# Changes to a nanobody against an archaeal HxlR-type protein

The starting design is a 113-residue nanobody modelled against a largely acidic face of an archaeal HTH hxlR-type domain-containing protein.

Target sequence: MAFNQQDGNEEICPVVSAIESVGTEARLLVLHYLFDGEKGFNELLRATKLSSKTLSLTLKFLESKSIVEREVVSTRPFKVMYRLTEKGYDLKPVFDELGRWGRKWGDSLL

Starting design: DVQLVESGGGLVQPGGSLRLSCAASESYIKGKAMAWYRQGPGEQRELVAVILSKGNTYYADSVKGRFTISRDNAKNMVYLLMSNLRPEDTAVYYCNRLDRRPWGQGTQVTVSS

This is the structural model for those sequences.
């Protein structure tokens, strides 16, 4: 279509682009649990309840988009920490608004 | 080559105010998100406030409305203005880039009557 998708005119909507980048349950859960500080892999596994494979793939994707940063903080024992970049933290207002909406409508969404 | 230096801590009564300062080299702070953290006795370090390179700010729920993070890029400074201080704000306060190591020595804030 040469024009657009409905209201989008001739270019892709920035909201759609954001959804394509962070719009999976796994990605949103990882981001949510990183806003209060860096976490190790097992911490994220417990918090998100994702499978080890899904969490690993999710972190690799977020890293590839410069949303999450990985640092080896020890090699004996081996320990890795994950944290949000500035780009990642810039999503905080979006999560705050999701929380407000979820509190308002949460019972009717179950 | 330059260390982060936190300063401005002290003893203050409940309800009082303090302004913390963080000095760093231009190469460390320019274009980077900066944050204040705190660690109370026997507690884990917690994130208090974040300021992005473009000036957007975020706060822990426990300090919203009472603390203000700011930066002066010309002076390579980051500040934390703390108002309406409470005993639970007693901690060593640290400034750094988001969760980066190593940490500075911090500055002690004690809120007590």
């Amino acid at each position: 279509m040469a024009f657009n998708q409905q209201d989008g005119n001739e270019e892709i909507c920035p909201v759609v682009s954001a959804i394509e980048s962070v719009g999976t349950e796994a990605r949103l859960l990882v981001l949510h649990y990183l806003f209060d500080g860096e976490k190790g892999f097992n911490e994220l596994l417990r918090a998100t309840k994702l499978s080890s494979k899904t969490l690993s793939l999710t972190l690799k994707f977020l890293e590839s988009k410069s949303i999450v940063e990985r640092e080896v903080v020890s090699t004996r024992p081996f320990k890795v920490m994950y944290r949000l970049t500035e780009k990642g933290y810039d999503l905080k207002p979006v999560f705050d608004e999701l929380g407000r909406w979820g509190r308002k409508w949460g019972d009717s969404l179950l | 080559d330059v260390q982060l230096v936190e300063s401005g801590g002290g003893l203050v009564q409940p309800g009082g105010s303090l302004r913390l300062s963080c000095a760093a080299s231009e190469s460390y702070i320019k274009g980077k998100a900066m944050a204040w953290y705190r660690q109370g006795p026997g507690e884990q370090r917690e994130l208090v406030a974040v300021i992005l390179s473009k000036g957007n700010t975020y706060y822990a729920d426990s300090v919203k409305g009472r603390f203000t993070i700011s930066r002066d890029n010309a002076k390579n400074m980051v500040y934390l203005l703390m108002s309406n201080l409470r005993p639970e704000d007693t901690a060593v306060y640290y400034c750094n880039r988001l969760d980066r190591r190593p940490w500075g020595q911090g500055t002690q804030v004690t809120v007590s009557s």

Numbering runs sequentially along each chain and follows no antibody scheme. The binder's A33 (CDR1) and V50, L52, S53 and Y58 (CDR2) lie along the target helix carrying E86, Y89, D90, K92 and P93. In CDR3, L98 also meets target Y89, while D99, R100 and R101 reach the loop and strands around target E38, E69 and R83. All structures and outcomes here are predictions, with no affinity measurements behind them.

## Candidate 1: A33Y

The binder's A33 rests against target E86 and hydrogen-bonds to it through the backbone. With tyrosine here, the candidate underperforms the start in silico. It has no reliable pose, but the ring may be too large for the space beside the helix.

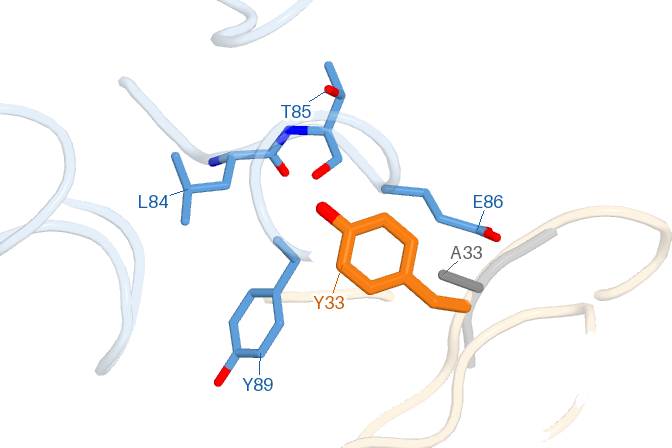
A33Y near target E86 and Y89, with the old side chain gray, the new one orange and target residues blue. In every panel, a dashed line is a polar contact in that particular model; a bond that most other predictions lack is treated as absent in the text.

## Candidate 2: A33S and D99N

Binder A33 touches target E86, while D99 lies against target G37, E38 and R83, hydrogen-bonding to the latter two. Changing both brings a large predicted loss. The nanobody cannot be placed with confidence, and neither change can be blamed alone.

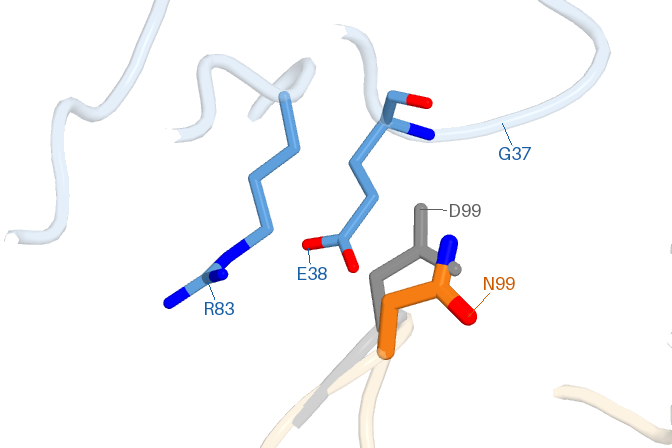
D99N laid onto the earlier design's pose, beside target G37, E38 and R83.

## Candidate 3: L52V

Valine shortens binder L52, which leans on target E86 and D90. The result is inferior by the score. No dependable pose shows why, though branching next to the backbone may fit poorly here.

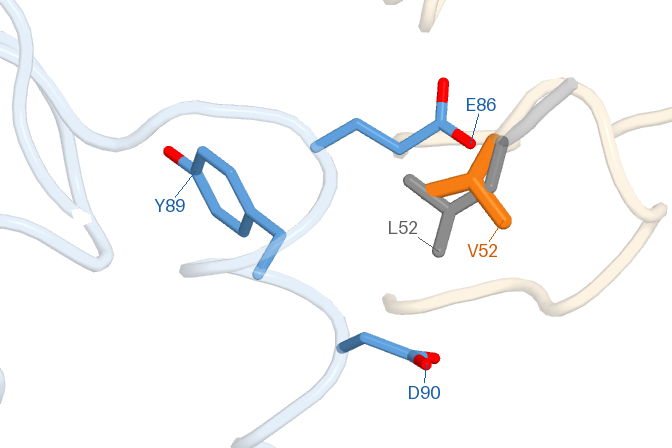
L52V with target E86, Y89 and D90.

## Candidate 4: D99G

Binder D99 hydrogen-bonds to the backbone of target E38, but also holds a negative charge near that acidic side chain. Glycine outperforms it in silico, and this candidate becomes the running best.

G99 only grazes target E38 and R83. Elsewhere, binder L98 gains contact with target T85, and binder Y58 loses its hydrogen bond to target D90. Relief of charge repulsion, or glycine's backbone freedom, plausibly outweighs the lost contacts.

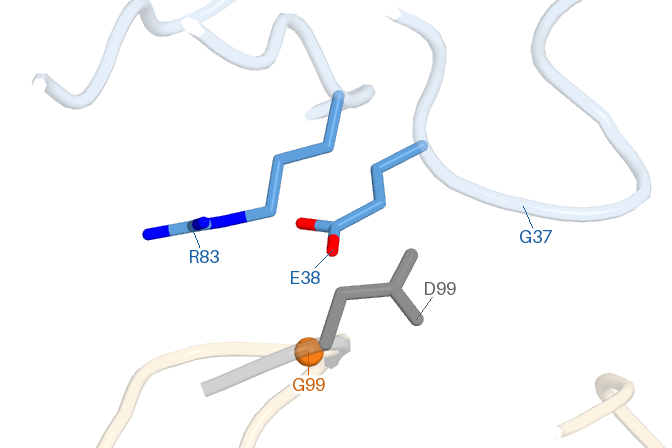
D99G beside target G37, E38 and R83.

## Candidate 5: R100K

The binder's R100 forms a salt bridge with target E69 and lies against the like-charged target R83. Lysine comes out about level by the score, so the running best keeps arginine. K100 retains both the bridge and the packing, suggesting that either long, positive side chain can serve.

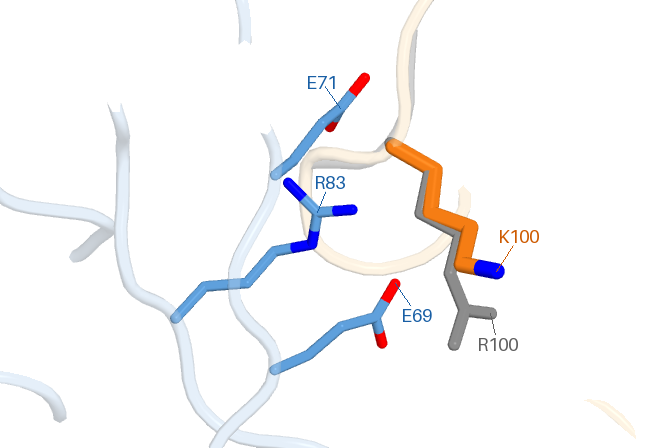
R100K with target E69, E71 and R83.

## Candidate 6: L52E

This change puts an acid in place of binder L52, next to target E86 and D90. The candidate underperforms badly in silico. No convincing pose emerges, and repulsion among the neighbouring carboxylates is a likely cause.

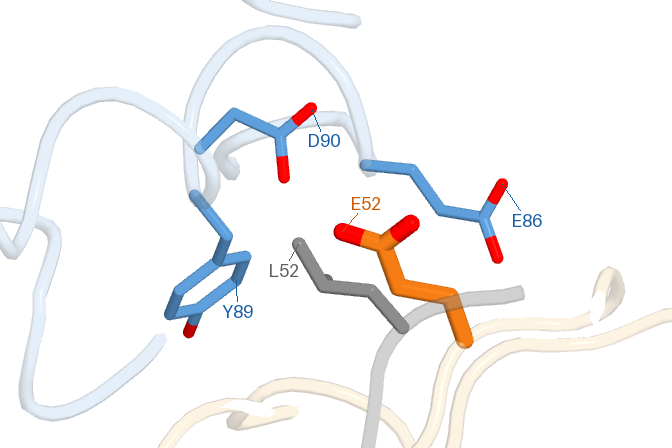
L52E facing target E86, Y89 and D90.

## Candidate 7: S53K and L98K

Binder S53 hydrogen-bonds to target E86 through both backbone and side chain, and binder L98 sits against target T85 and Y89. The double lysine is far inferior by the score, and its placement is uncertain. Burying a charge against Y89 could be costly, as could losing the serine hydroxyl, but the pair does not separate these effects.

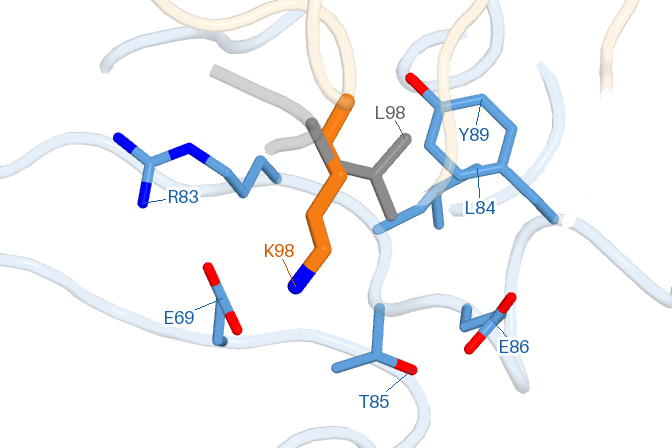
L98K among target R83, T85, E86 and Y89.

## Candidate 8: G99S

Serine adds a small side chain to binder G99, which just brushes target E38 and R83. A large predicted loss follows, with no trustworthy pose. Since serine is neutral, charge alone cannot explain the preference for glycine; tight space or backbone shape may matter too.

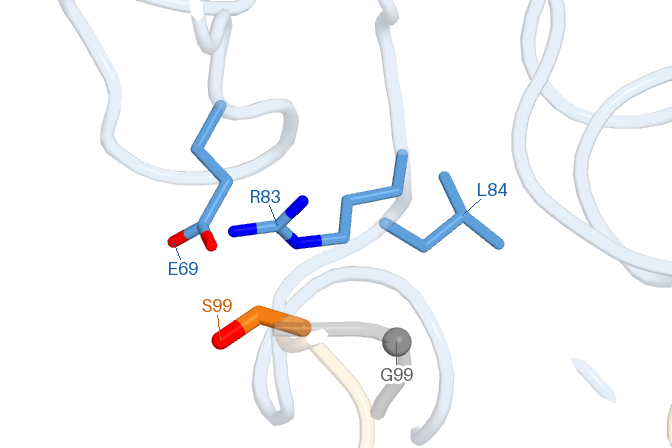
G99S laid onto the earlier design's pose, near target E69, R83 and L84.

## Candidate 9: S53R

Arginine replaces binder S53, whose hydroxyl and backbone both bond to target E86. This candidate is inferior to the running best by the score.

R53 keeps the backbone bond and adds packing and a salt bridge with E86. However, binder A33 loses its own backbone bond to E86, and binder R100 comes off target R83. The longer side chain seems to disturb more than its salt bridge repays.

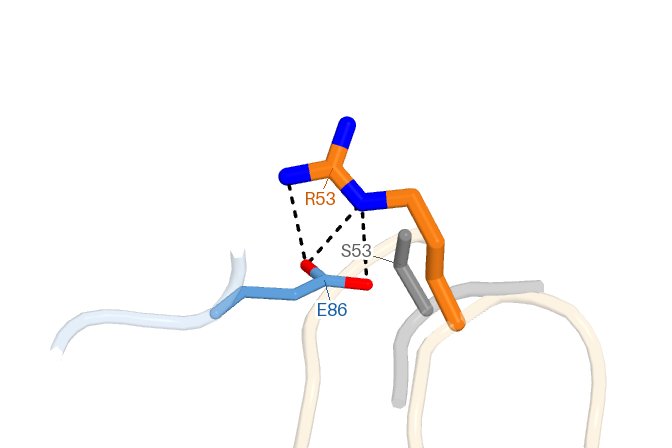
S53R with target E86.

## Candidate 10: R100W

Binder R100, paired with target E69 and resting on R83, becomes tryptophan. The change is a predicted loss. W100 hydrogen-bonds to E69 and touches target E71 and R83, while the backbones of binder L98 and G99 gain bonds to R83. These added contacts apparently do not make up for the missing charge pair.

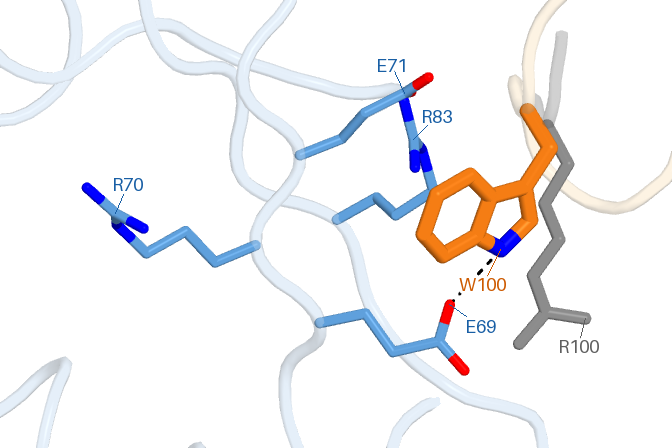
R100W against target E69, R70, E71 and R83.

## Candidate 11: G99H

Histidine introduces a ring where binder G99 makes only faint contact with target E38 and R83. In silico, it underperforms by a wide margin. The complex has no credible pose, consistent with this turn of CDR3 accommodating side chains poorly.

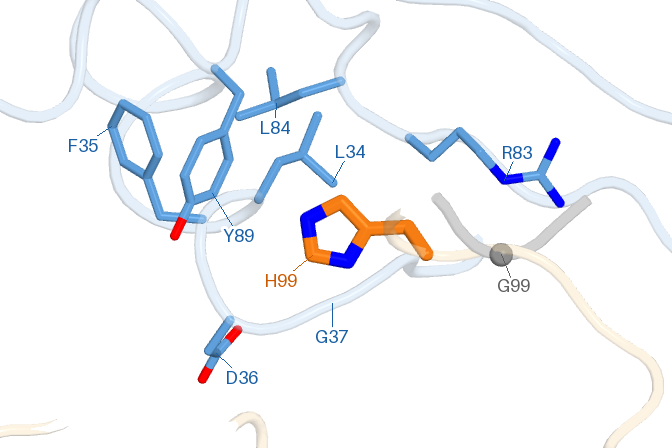
G99H near target F35, D36, G37, R83 and Y89.

## Candidate 12: L52I and Y58W

In the running best, L52 contacts target E86 and D90, and Y58 covers target K92 and P93. The combined change is far inferior by the score and leaves the pose unresolved. Isoleucine branches near the backbone and tryptophan adds bulk; either or both might be responsible.

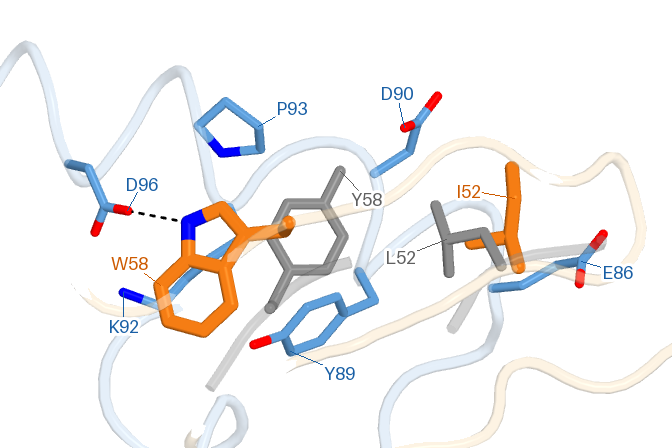
L52I and Y58W along target E86, D90, K92 and P93.

## Candidate 13: L52G

Glycine removes the side chain that binder L52 lays against target E86 and D90. This is a predicted gain, and L52G joins D99G in the running best.

G52 hardly reaches E86, and the nanobody shifts. Its framework Y37 now touches target D36 and hydrogen-bonds to Y89, while its L47 moves from target D36 to K92. Binder A33 gives up its backbone bond to E86, and V50 its contact with Y89. The benefit probably comes from this new seating, which leucine may have obstructed.

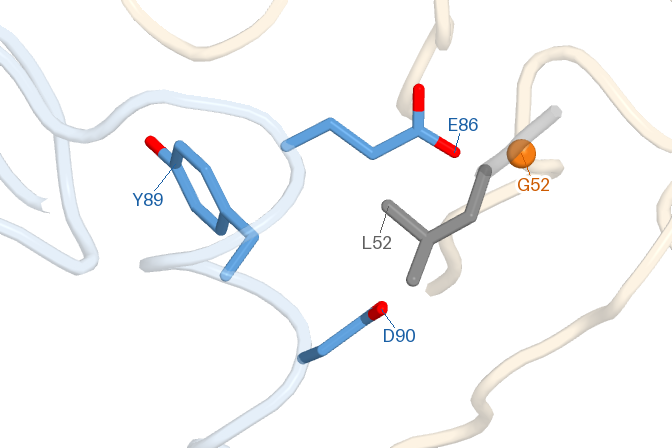
L52G beside target E86, Y89 and D90.

## Candidate 14: Y58F

In the shifted pose, binder Y58 lies against target K92, P93 and D96, hydrogen-bonding to K92 and D96. Phenylalanine, which lacks the hydroxyl, underperforms it in silico.

The pose moves again, bringing F58 against target F35, Y89 and K92, and the recently gained contacts of binder Y37 and L47 disappear. New bonds, including binder N56 to target D90, do not compensate. When a ring occupies this position, its hydroxyl may help hold it in place.

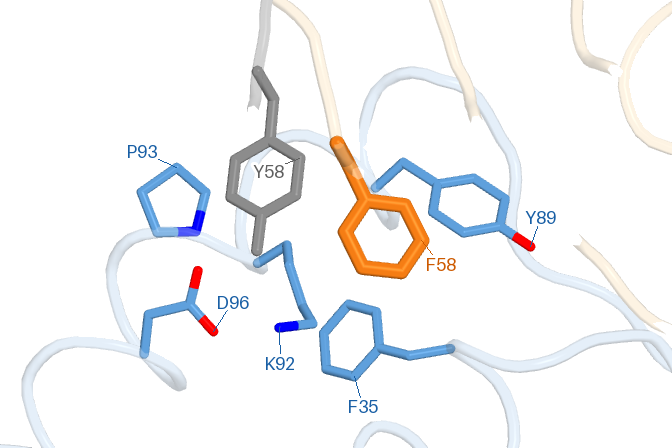
Y58F among target F35, Y89, K92, P93 and D96.

## Candidate 15: G99N and R100K

Binder G99 now shares a backbone-to-backbone hydrogen bond with target E38, and binder R100 still bridges to target E69. Together the changes give a large predicted loss and no reliable pose. Lysine alone was neutral in an earlier background, so asparagine is the likelier cause, though it is not isolated here.

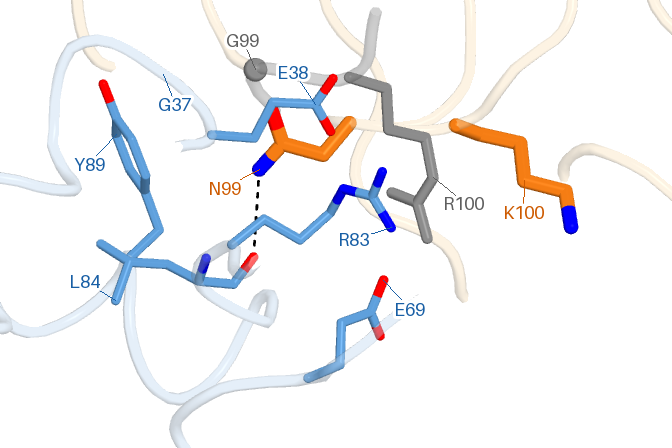
G99N and R100K near target G37, E38, E69 and R83.

## Candidate 16: S53A

Alanine removes the hydroxyl from binder S53, a hydrogen-bond partner of target E86. The candidate is far inferior by the score. Both the side-chain and backbone bonds vanish, leaving A53 scarcely in contact, and binder L47 and Y58 lose packing with target K92 and D96 respectively. Serine appears to anchor CDR2 on the helix.

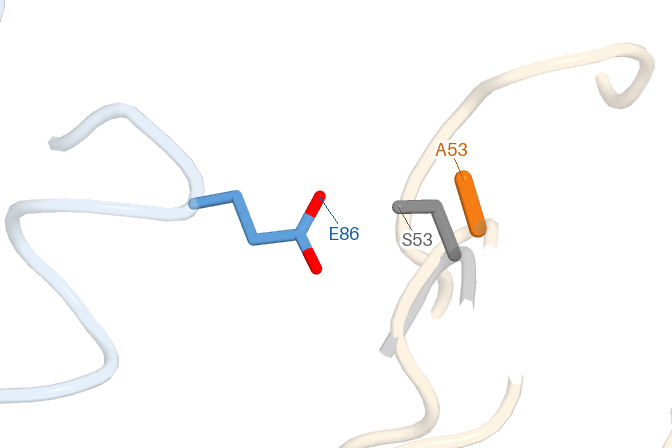
S53A beside target E86.

## Candidate 17: Y58I and G99Q

Binder Y58 bonds to target K92 and D96, and binder G99 to the backbone of target E38. Replacing both makes the candidate underperform heavily in silico, with no well-defined placement. Glutamine fits the pattern of side chains faring poorly at position 99, but isoleucine's share is unknown.

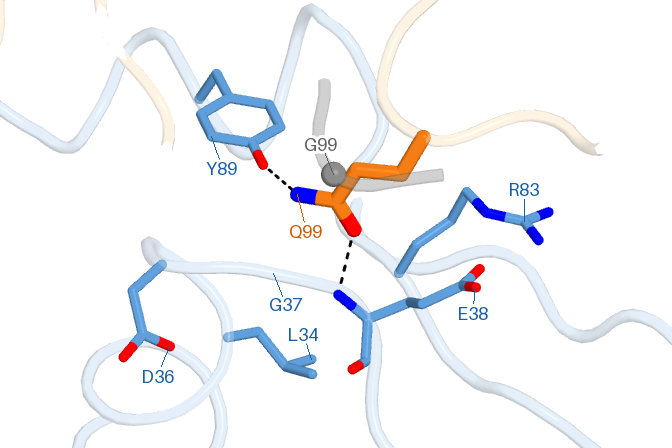
G99Q among target D36, G37, E38, R83 and Y89.

## Candidate 18: G52K and Y58V

Binder G52 has only marginal contact with target E86, whereas Y58 spans target K92, P93 and D96. The pair is superior by the score, and both changes enter the running best.

K52 lies along E86 and forms a salt bridge with target D90, while V58 keeps only the P93 contact. Binder V50 returns to target Y89 and framework D61 gains a backbone bond to target D96, although binder L98 loses its E86 contact and its backbone bond to Y89. Lysine plausibly suits the acidic patch, and valine may let the framework approach, but neither can be credited alone.

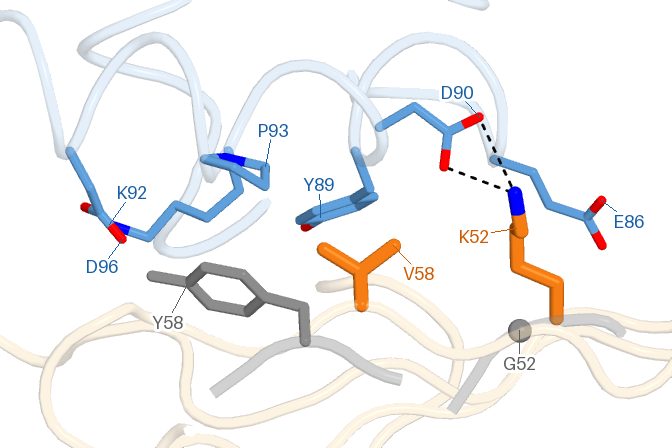
G52K and Y58V along target E86, D90, K92, P93 and D96.

## Candidate 19: R100I

Isoleucine replaces binder R100, which pairs with target E69 and leans on R83. The predicted loss is large, and arginine stays. I100 still touches R83 but no longer engages E69, which suggests that the salt bridge is worth more than any relief from repulsion by R83.

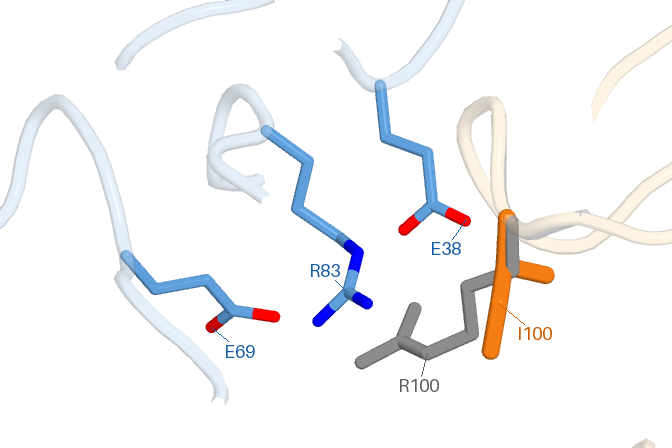
R100I with target E38, E69 and R83.

## The final design: L52K, Y58V and D99G

Candidate 18 is the best overall and far outperforms the start in silico, with a confidently predicted interface.

Final sequence: DVQLVESGGGLVQPGGSLRLSCAASESYIKGKAMAWYRQGPGEQRELVAVIKSKGNTVYADSVKGRFTISRDNAKNMVYLLMSNLRPEDTAVYYCNRLGRRPWGQGTQVTVSS

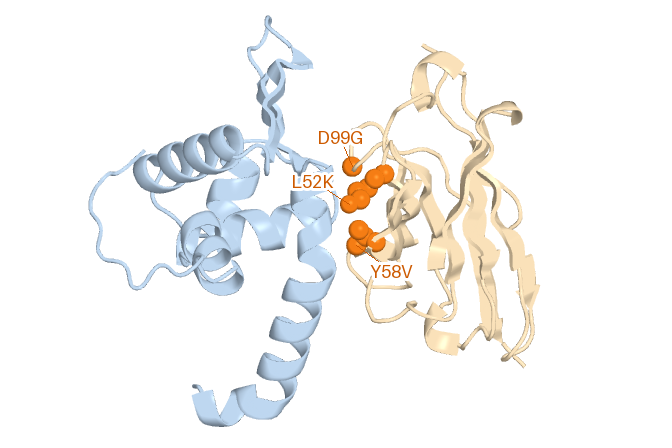
The whole final complex, with the target pale blue, the binder pale orange and the side chains that differ from the start as orange spheres.

## What this target wants from a binder

Along the target helix, the predictions favor a small residue at binder position 33 and serine at 53, both meeting target E86. Lysine at 52, reaching target D90, does best in combination with valine at 58 on target P93. Binder L47, V50 and L98 give target Y89 a hydrophobic surround, and framework Y37 hydrogen-bonds to it, though none of these was changed on its own.

In CDR3, the predictions favor glycine at 99, whose backbone meets that of target E38, and arginine or lysine at 100 to pair with target E69. Binder R101, never varied, adds a modelled salt bridge to target E43.

They disfavor an acid or valine at binder position 52, a bulky ring at 33, replacing S53 or G99, and removing the positive charge at 100. Even on this acidic surface, an extra salt bridge or more packing can be a predicted loss when existing polar contacts are given up for it.